# Variants of a minibinder against seal fucose mutarotase

Target, fucose mutarotase from Phocidae: MVVLKGVPALLSPELLYALARMGHGDEIVFADVNFPTSSICRCGPEEIRADGLGIPELLEAVLKMLPLDTYVESPAAVMELVPSDRKTGLQTPVWRSYQSLLSEAGCTSTLAKIERFEFYARAKKAFAVVATGETALYGNLILKKGVLAPEALF

Starting minibinder, 91 residues: SRAARLFERIMRYARDTGDRELYALAESALKALREGDARGLRMYIERLIRHMLQLFKEGKGSQVLYNLFYELLAQYLNHTPQALIAEAASS

Here is the predicted structure of the unmutated complex.
């Protein structure tokens, strides 16, 4: 992977280091402002701060360097709406942004939707949780790392 | 070798910015690489990574330092110290 010269470094050195250390199949969570990041990270994941950044802009930058797992139905997942929010028709426009960015990066899978309890359980097993400034409801996103192409290994 | 050239570029950056500790770490990593000291090489690369992370935290980063950091991560995390040593010996 190559860092683009002259482009703002949206990926902090700490985040870049975490992405580089993830193995095939490891997961990383991008957390909105409502996610219990500190509590989850006490269970194991590395806590990374990305305060003031939205998840779509981080996702766009991450997808330029993080291969996604092709051995699963979907390498990207969001938290399923709870029944009360589903009944009221709560809209999640940020998910359309994620799907568009994933498609632009060559991922044809649709976002998986994970029940709240299961989402927390998977997050507790993640390699890292990135605490962001994303204010969109249901903005939390899990990505699963795939294999690096041979040319990317130097 | 690619690893040797990277350590030399880090040493030059450290000299240009007056960072004596960064220079010493890169020099030690280069020596470990040339002597085939796999354990030492791993240790000095890890110390380099930590030092550079601290520089970024202190607001002393630059695009040049970021690029050096990215390349260091690529060498360290995608190759074993033994593989880096073998490449250096063959080049």
């Amino acid at each position: 992977m190559v860092v683009l010269k002259g482009v703002p470094a949206l990926l902090s050195p700490e985040l870049l280091y975490a992405l580089a250390r993830m193995g095939h199949g490891d997961e990383i969570v991008f957390a909105d402002v409502n996610f219990p990041t500190s509590s989850i990270c006490r269970c194991g994941p590395e806590e990374i701060r990305a305060d003031g950044l939205g998840i779509p802009e981080l996702l766009e930058a991450v997808l330029k360097m993080l291969p996604l797992d092709t051995y699963v139905e979907s390498p990207a997942a969001v938290m399923e709406l709870v029944p009360s929010d589903r009944k009221t028709g709560l809209q999640t426009p940020v998910w359309r942004s994620y799907q568009s960015l994933l498609s632009e990066a060559g991922c044809t899978s649709t976002l998986a939707k994970i029940e709240r309890f299961e989402f927390y359980a998977r997050a507790k097993k993640a390699f890292a949780v990135v605490a962001t400034g994303e204010t969109a409801l249901y903005g939390n996103l899990i990505l699963k790392k795939g294999v690096l192409a041979p040319e990317a290994l130097f | 070798s690619r690893a040797a050239r990277l350590f030399e570029r880090i040493m030059r950056y450290a000299r240009d910015t007056g960072d004596r500790e960064l220079y010493a770490l890169a020099e030690s990593a280069l020596k470990a690489l040339r002597e085939g000291d796999a354990r030492g090489l791993r240790m000095y690369i890890e110390r380099l990574i930590r030092h550079m992370l601290q520089l970024f935290k202190e607001g002393k980063g630059s695009q040049v330092l970021y690029n050096l950091f990215y390349e260091l991560l690529a060498q360290y995390l995608n190759h074993t110290p033994q593989a880096l040593i073998a490449e250096a010996a063959s080049s």

The site centres on a target helix bearing P13, L16, Y17 and A20, with target A9 and L11 in the preceding loop and target M65 on another helix. The binder faces this largely nonpolar surface with its third and fourth helices. All structures and effects on binding described here come from computation, not experiment.

Each trial is compared with the parent sequence, meaning the best design up to that point. Target residues are labelled as such, and all others belong to the binder.

## Trial 1: Y66E

With Y66E, predicted affinity falls sharply. In the parent sequence, Y66 on helix 4 lies against target A9, P13 and L16 and hydrogen-bonds to the backbone of target L11. The variant cannot be placed reliably on the target. Glutamate probably fails because it offers a charge in place of the ring and its hydrogen-bond donor. Y66 stays.

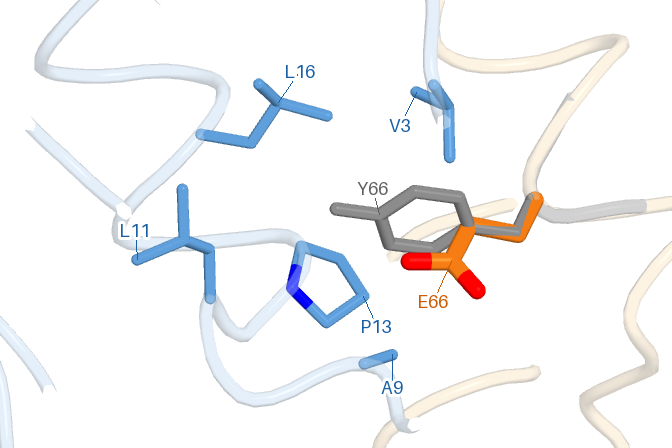
Y66E, with the variant laid onto the parent's pose, showing the old side chain in gray, the new one in orange and target A9, L11, P13 and L16 in blue. Throughout, dashed lines are the polar contacts of just the one model drawn; the description keeps to bonds found in a majority of the models.

## Trial 2: L73V/N78Q

L73V/N78Q, both on helix 4, is expected to enhance affinity greatly. V73 keeps leucine's contact with target L16 and adds target M65. Where N78 only grazed target L148, Q78 rests on target M65 and hydrogen-bonds to the backbone of target K64. L77 also gains target L19. A smaller residue at 73 and a longer amide at 78 may seat the helix better, though this trial cannot separate their effects. The variant becomes the parent sequence.

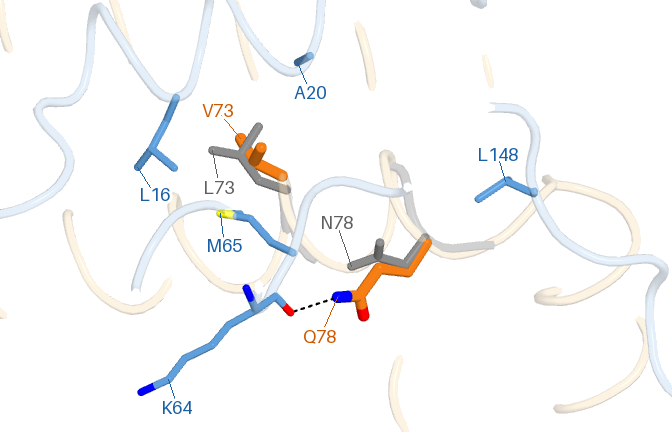
L73V/N78Q, with the old binder laid onto the new pose, beside target L16, K64, M65 and L148.

## Trial 3: S62D/V64E

S62D/V64E leaves predicted affinity about level. Loop residue 62 loses a faint contact with target L4, and position 64 on helix 4 has no lasting contact before or after. Both new charges probably face solvent. Neither swap is kept.

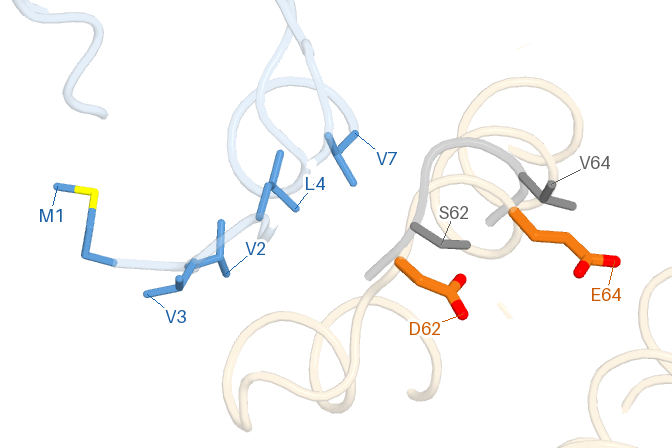
S62D/V64E with target V2, V3, L4 and V7.

## Trial 4: I45N/Q78D

Predicted affinity falls steeply with I45N/Q78D. D78 lacks glutamine's hydrogen bond to target K64 and only skims target M65 and L148. Y66 loses target A9 and T80 loses target L148, although Y70 gains target P8. Aspartate is shorter and cannot donate a hydrogen bond, which could explain the drop. Position 45 on helix 3 makes no stable target contact either way, but a polar residue there might also unsettle the binder's fold. The pair is dropped.

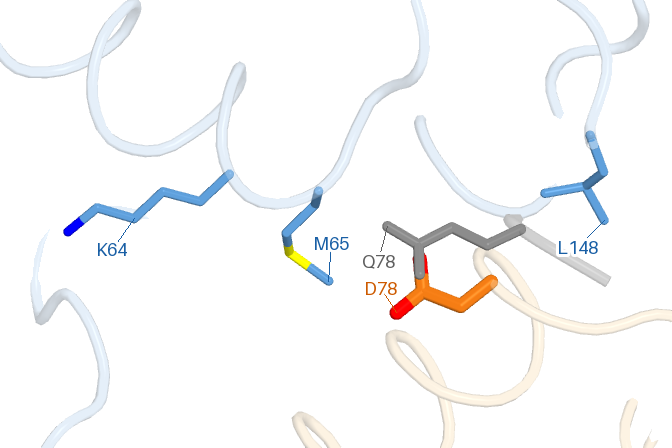
Q78D beside target K64, M65 and L148.

## Trial 5: F69I/A83K

F69I/A83K is expected to reduce affinity. On helix 4, F69 covers target P13 and L16, which I69 scarcely reaches. On helix 5, K83 trades alanine's slight contact with target E151 for packing against target L153 and F154, while T80 loses target L148. The missing ring is a plausible cause, but neither swap is tested alone. The parent sequence stands.

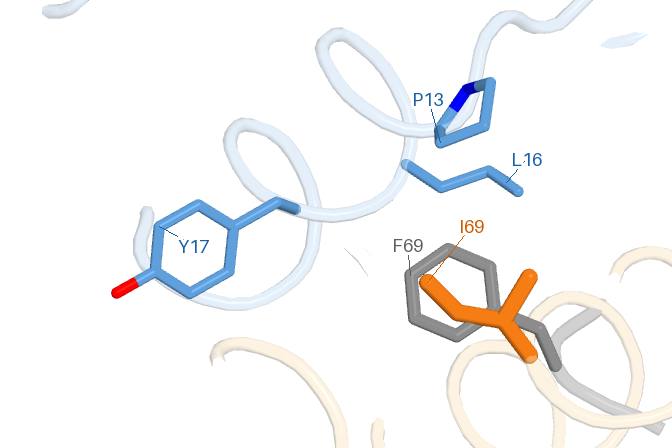
F69I beside target P13, L16 and Y17.

## Trial 6: S62D/A74L

Predicted affinity holds steady with S62D/A74L. D62 again gives up the light touch on target L4. L74 on helix 4 leans on target M65, which alanine only brushed, yet the added contact brings no evident benefit. Neither swap carries forward.

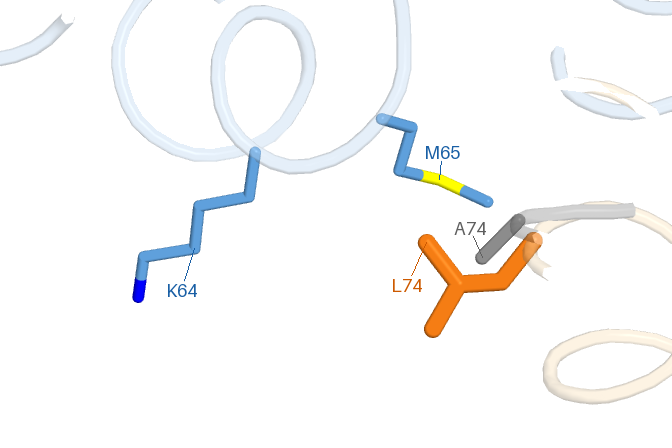
A74L near target K64 and M65.

## Trial 7: L77F

L77F makes predicted affinity fall a long way. Leucine on helix 4 fits against target L19, A20 and M65, whereas phenylalanine lies on target Y17 and A20. Y70 and V73 both lose target M65, and R50 loses target Y17. The ring seems too bulky to take leucine's place without disturbing its neighbours, and L77 is retained.

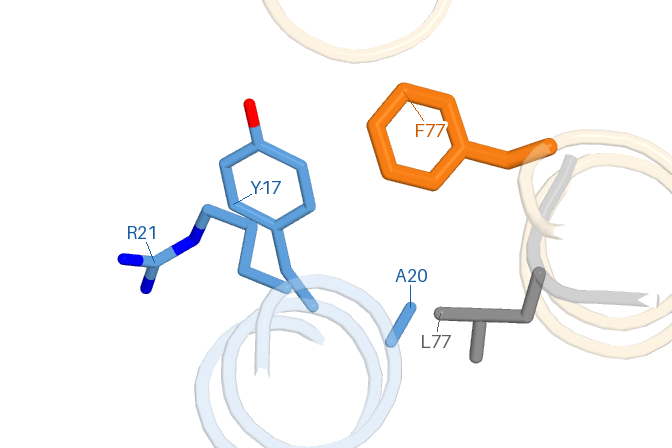
L77F, with the old binder laid onto the new pose, near target Y17, A20 and R21.

## Trial 8: Q78N/T80S

For Q78N/T80S, predicted affinity falls. N78 hydrogen-bonds to the backbone of target M65, replacing glutamine's bond to target K64 and its packing on target M65. In the following loop, T80 sat against target L148, while S80 only grazes target L148, A152 and L153. Each swap removes a carbon, so looser packing at either position may be responsible. Both are discarded.

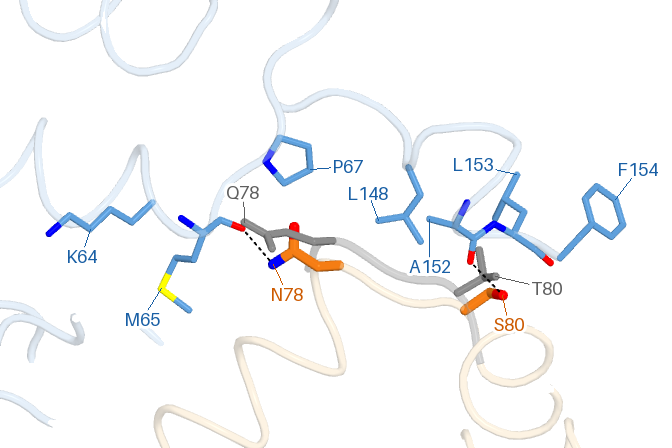
Q78N/T80S with target K64, M65, L148, A152 and L153.

## Trial 9: L53Y

With L53Y, predicted affinity rises. Tyrosine on helix 3 preserves leucine's contacts with target P13 and Y17 and extends to target E14. I49 also gains target A20, and F69 gains target Y17. A broad ring with a polar tip appears to suit this stretch, where proline and tyrosine lie beside a charged residue. Y53 joins V73 and Q78 in the parent sequence.

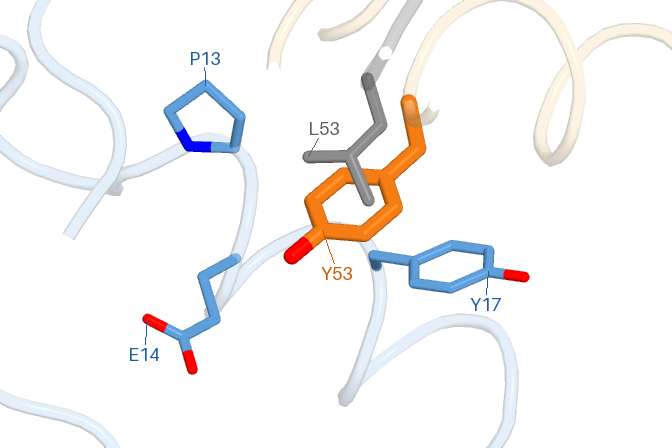
L53Y beside target P13, E14 and Y17.

## Trial 10: Y70I

Y70I is expected to have little effect on affinity. Both side chains reach from helix 4 to target L16 and M65, suggesting that nonpolar bulk serves here without a ring or hydroxyl. The parent sequence keeps Y70.

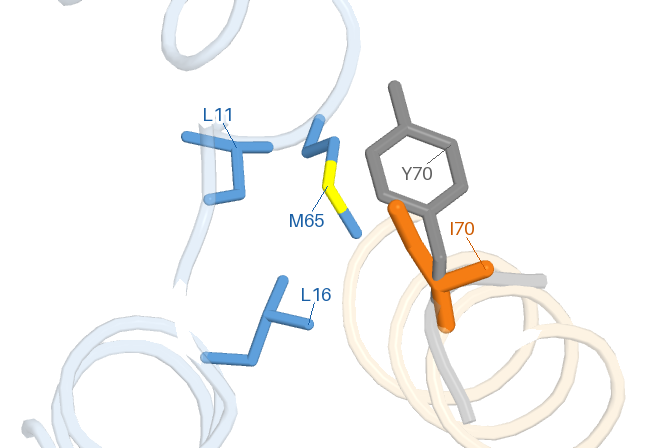
Y70I with target L11, L16 and M65.

## Trial 11: K57M/L77F

K57M/L77F is expected to reduce affinity severely. M57 on helix 3 loses lysine's marginal contact with target V2. F77 keeps leucine's contacts with target L19 and M65 and adds target A20, L66, P67 and K145, but V73 comes off target L16 and Q78 stops packing on target M65. Given trial 7, F77 is the likelier cause, again apparently at its neighbours' expense. The variant is set aside.

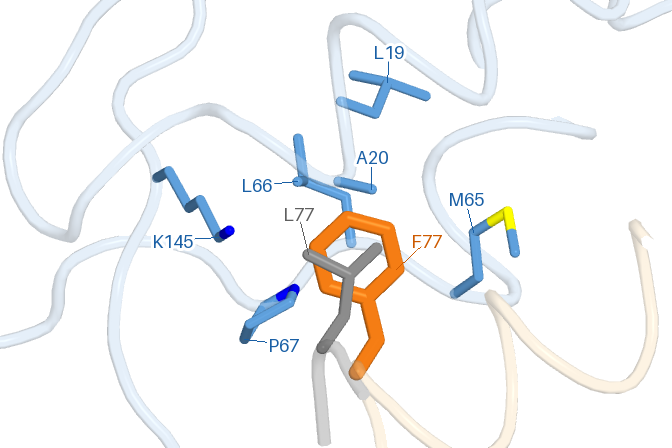
L77F among target L19, A20, M65, L66, P67 and K145.

## Trial 12: A74Y/H79Q

A74Y/H79Q hardly moves predicted affinity. Y74 makes fuller contact with target M65 than alanine does, and loop residue 79 skims target L148 in either form. Y66 loses target A9, and Q78 loses its hold on target K64 and M65. The new packing may offset these losses, but the contacts do not settle this. The parent sequence is unchanged.

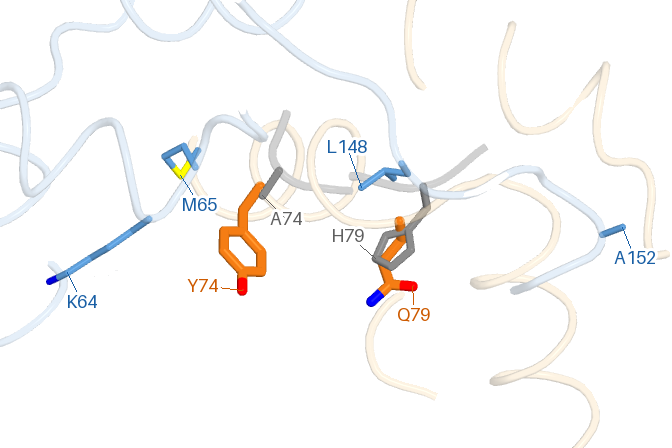
A74Y/H79Q with target K64, M65, L148 and A152.

## Trial 13: I49N

Predicted affinity is much the same with I49N. Isoleucine on helix 3 meets target Y17 and A20, and asparagine retains only the former. Y66 exchanges target A9 for target V7 and gains a hydrogen bond to the backbone of target P8, which Y70 now also touches. The interface seems able to adjust to a polar residue at 49. The swap is not adopted.

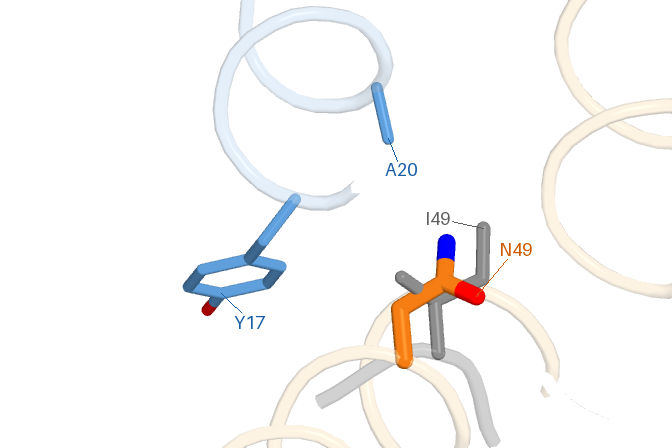
I49N beside target Y17 and A20.

## Trial 14: Q63R/A74G

Q63R/A74G brings no clear change in predicted affinity. Early in helix 4, Q63 touches target V7, while R63 touches target V3 instead. G74, like alanine, has only glancing contact with target M65. Both positions look permissive, and the parent sequence remains.

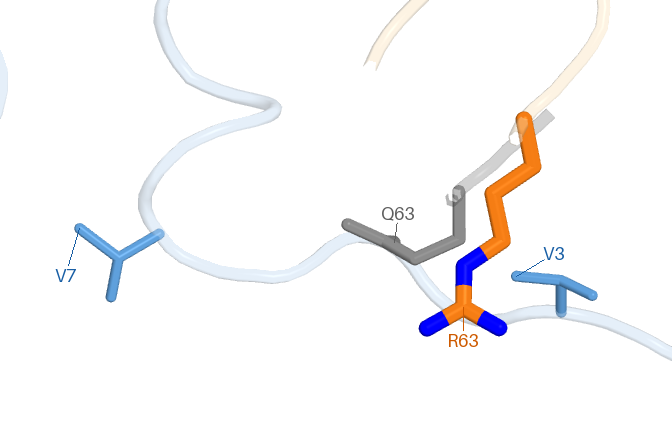
Q63R near target V3 and V7.

## Trial 15: A74V

With A74V alone, predicted affinity stays roughly level. V74 closes alanine's gap to target M65, but V73 loses its own contact with that residue, so one may simply stand in for the other. A74 stays.

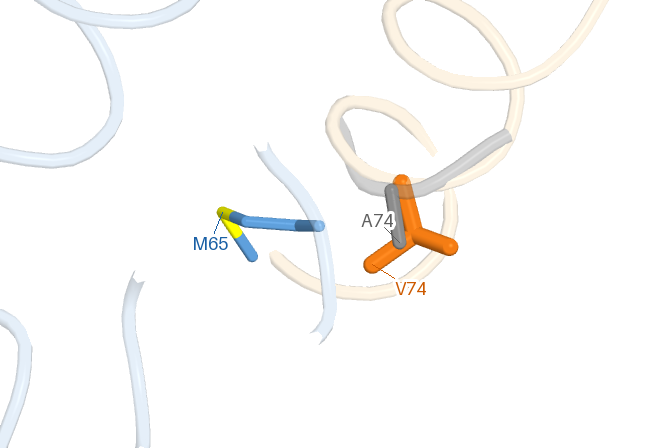
A74V beside target M65.

## Trial 16: Y53W/A83W

Y53W/A83W is expected to leave affinity about where it is. W53 spans target P13, E14 and Y17 just as tyrosine does, and W83 lies against target A152, which alanine hardly reached. Tyrosine may already cover the useful surface at 53. Neither swap is taken forward.

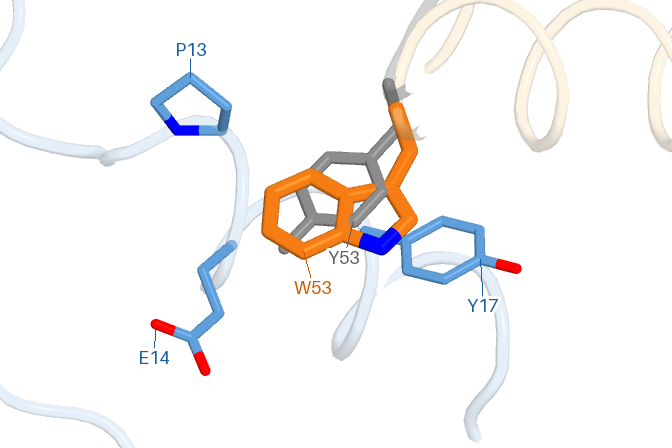
Y53W with target P13, E14 and Y17.

## Trial 17: I49L/L77A

Predicted affinity falls with I49L/L77A. L49 holds target Y17 but loses target A20. A77 only brushes target L19 and M65, where leucine was well seated, along with target P67 and K145. The binder shifts, with Y70 gaining target V7 and Y66 losing target A9. Since position 49 tolerates asparagine, unfilled space at 77 is the more probable explanation, though it is not isolated. Both swaps are dropped.

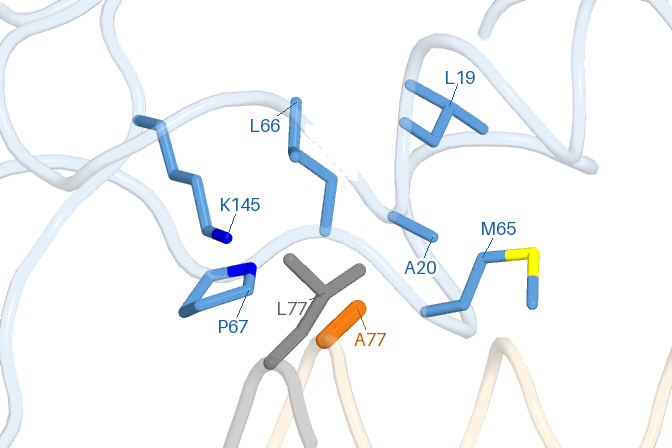
L77A among target L19, A20, M65, P67 and K145.

## The resulting design

The best design overall is L53Y/L73V/N78Q, from trial 9. Its interface is modelled with confidence, and its predicted affinity is far above that of the start.

Final sequence: SRAARLFERIMRYARDTGDRELYALAESALKALREGDARGLRMYIERLIRHMYQLFKEGKGSQVLYNLFYELVAQYLQHTPQALIAEAASS

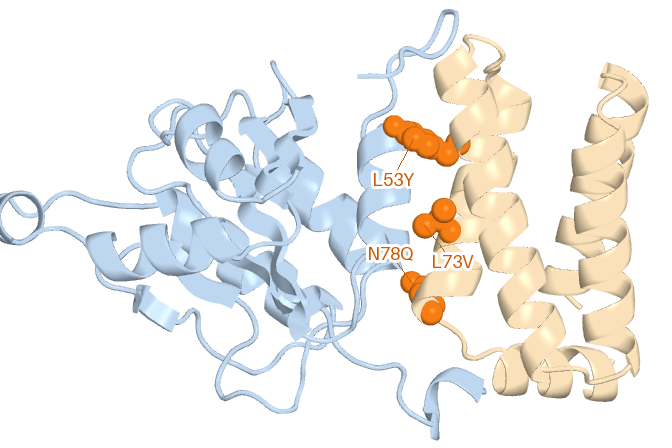
The whole final complex, with the target in pale blue, the binder in pale orange and the side chains changed by L53Y/L73V/N78Q as orange spheres.

## What the target wants from a binder

The predictions favor aromatic rings around target P13, L16 and Y17. Y66 supplies both packing and a hydrogen bond to the backbone of target L11, F69 appears to suit the site better than isoleucine, and position 53 prefers tyrosine to leucine, with tryptophan apparently comparable. F56 also lies on target P13 but is untested.

Around target L19, K64 and M65, they favor closely matched size: leucine at 77, and valine at 73 together with glutamine at 78, with T80 beside target L148. Positions 49, 62, 63, 64, 70 and 74 accept other residues with little predicted change, and extra bulk at 74 earns nothing evident.

The predictions argue most directly against glutamate at 66 and phenylalanine at 77. Paired swaps also caution against shrinking 69, 77 or 80, putting a shorter or acidic residue at 78, or making 45 polar. A side chain that touches more of the target is not necessarily favored, especially when its neighbours lose their own contacts.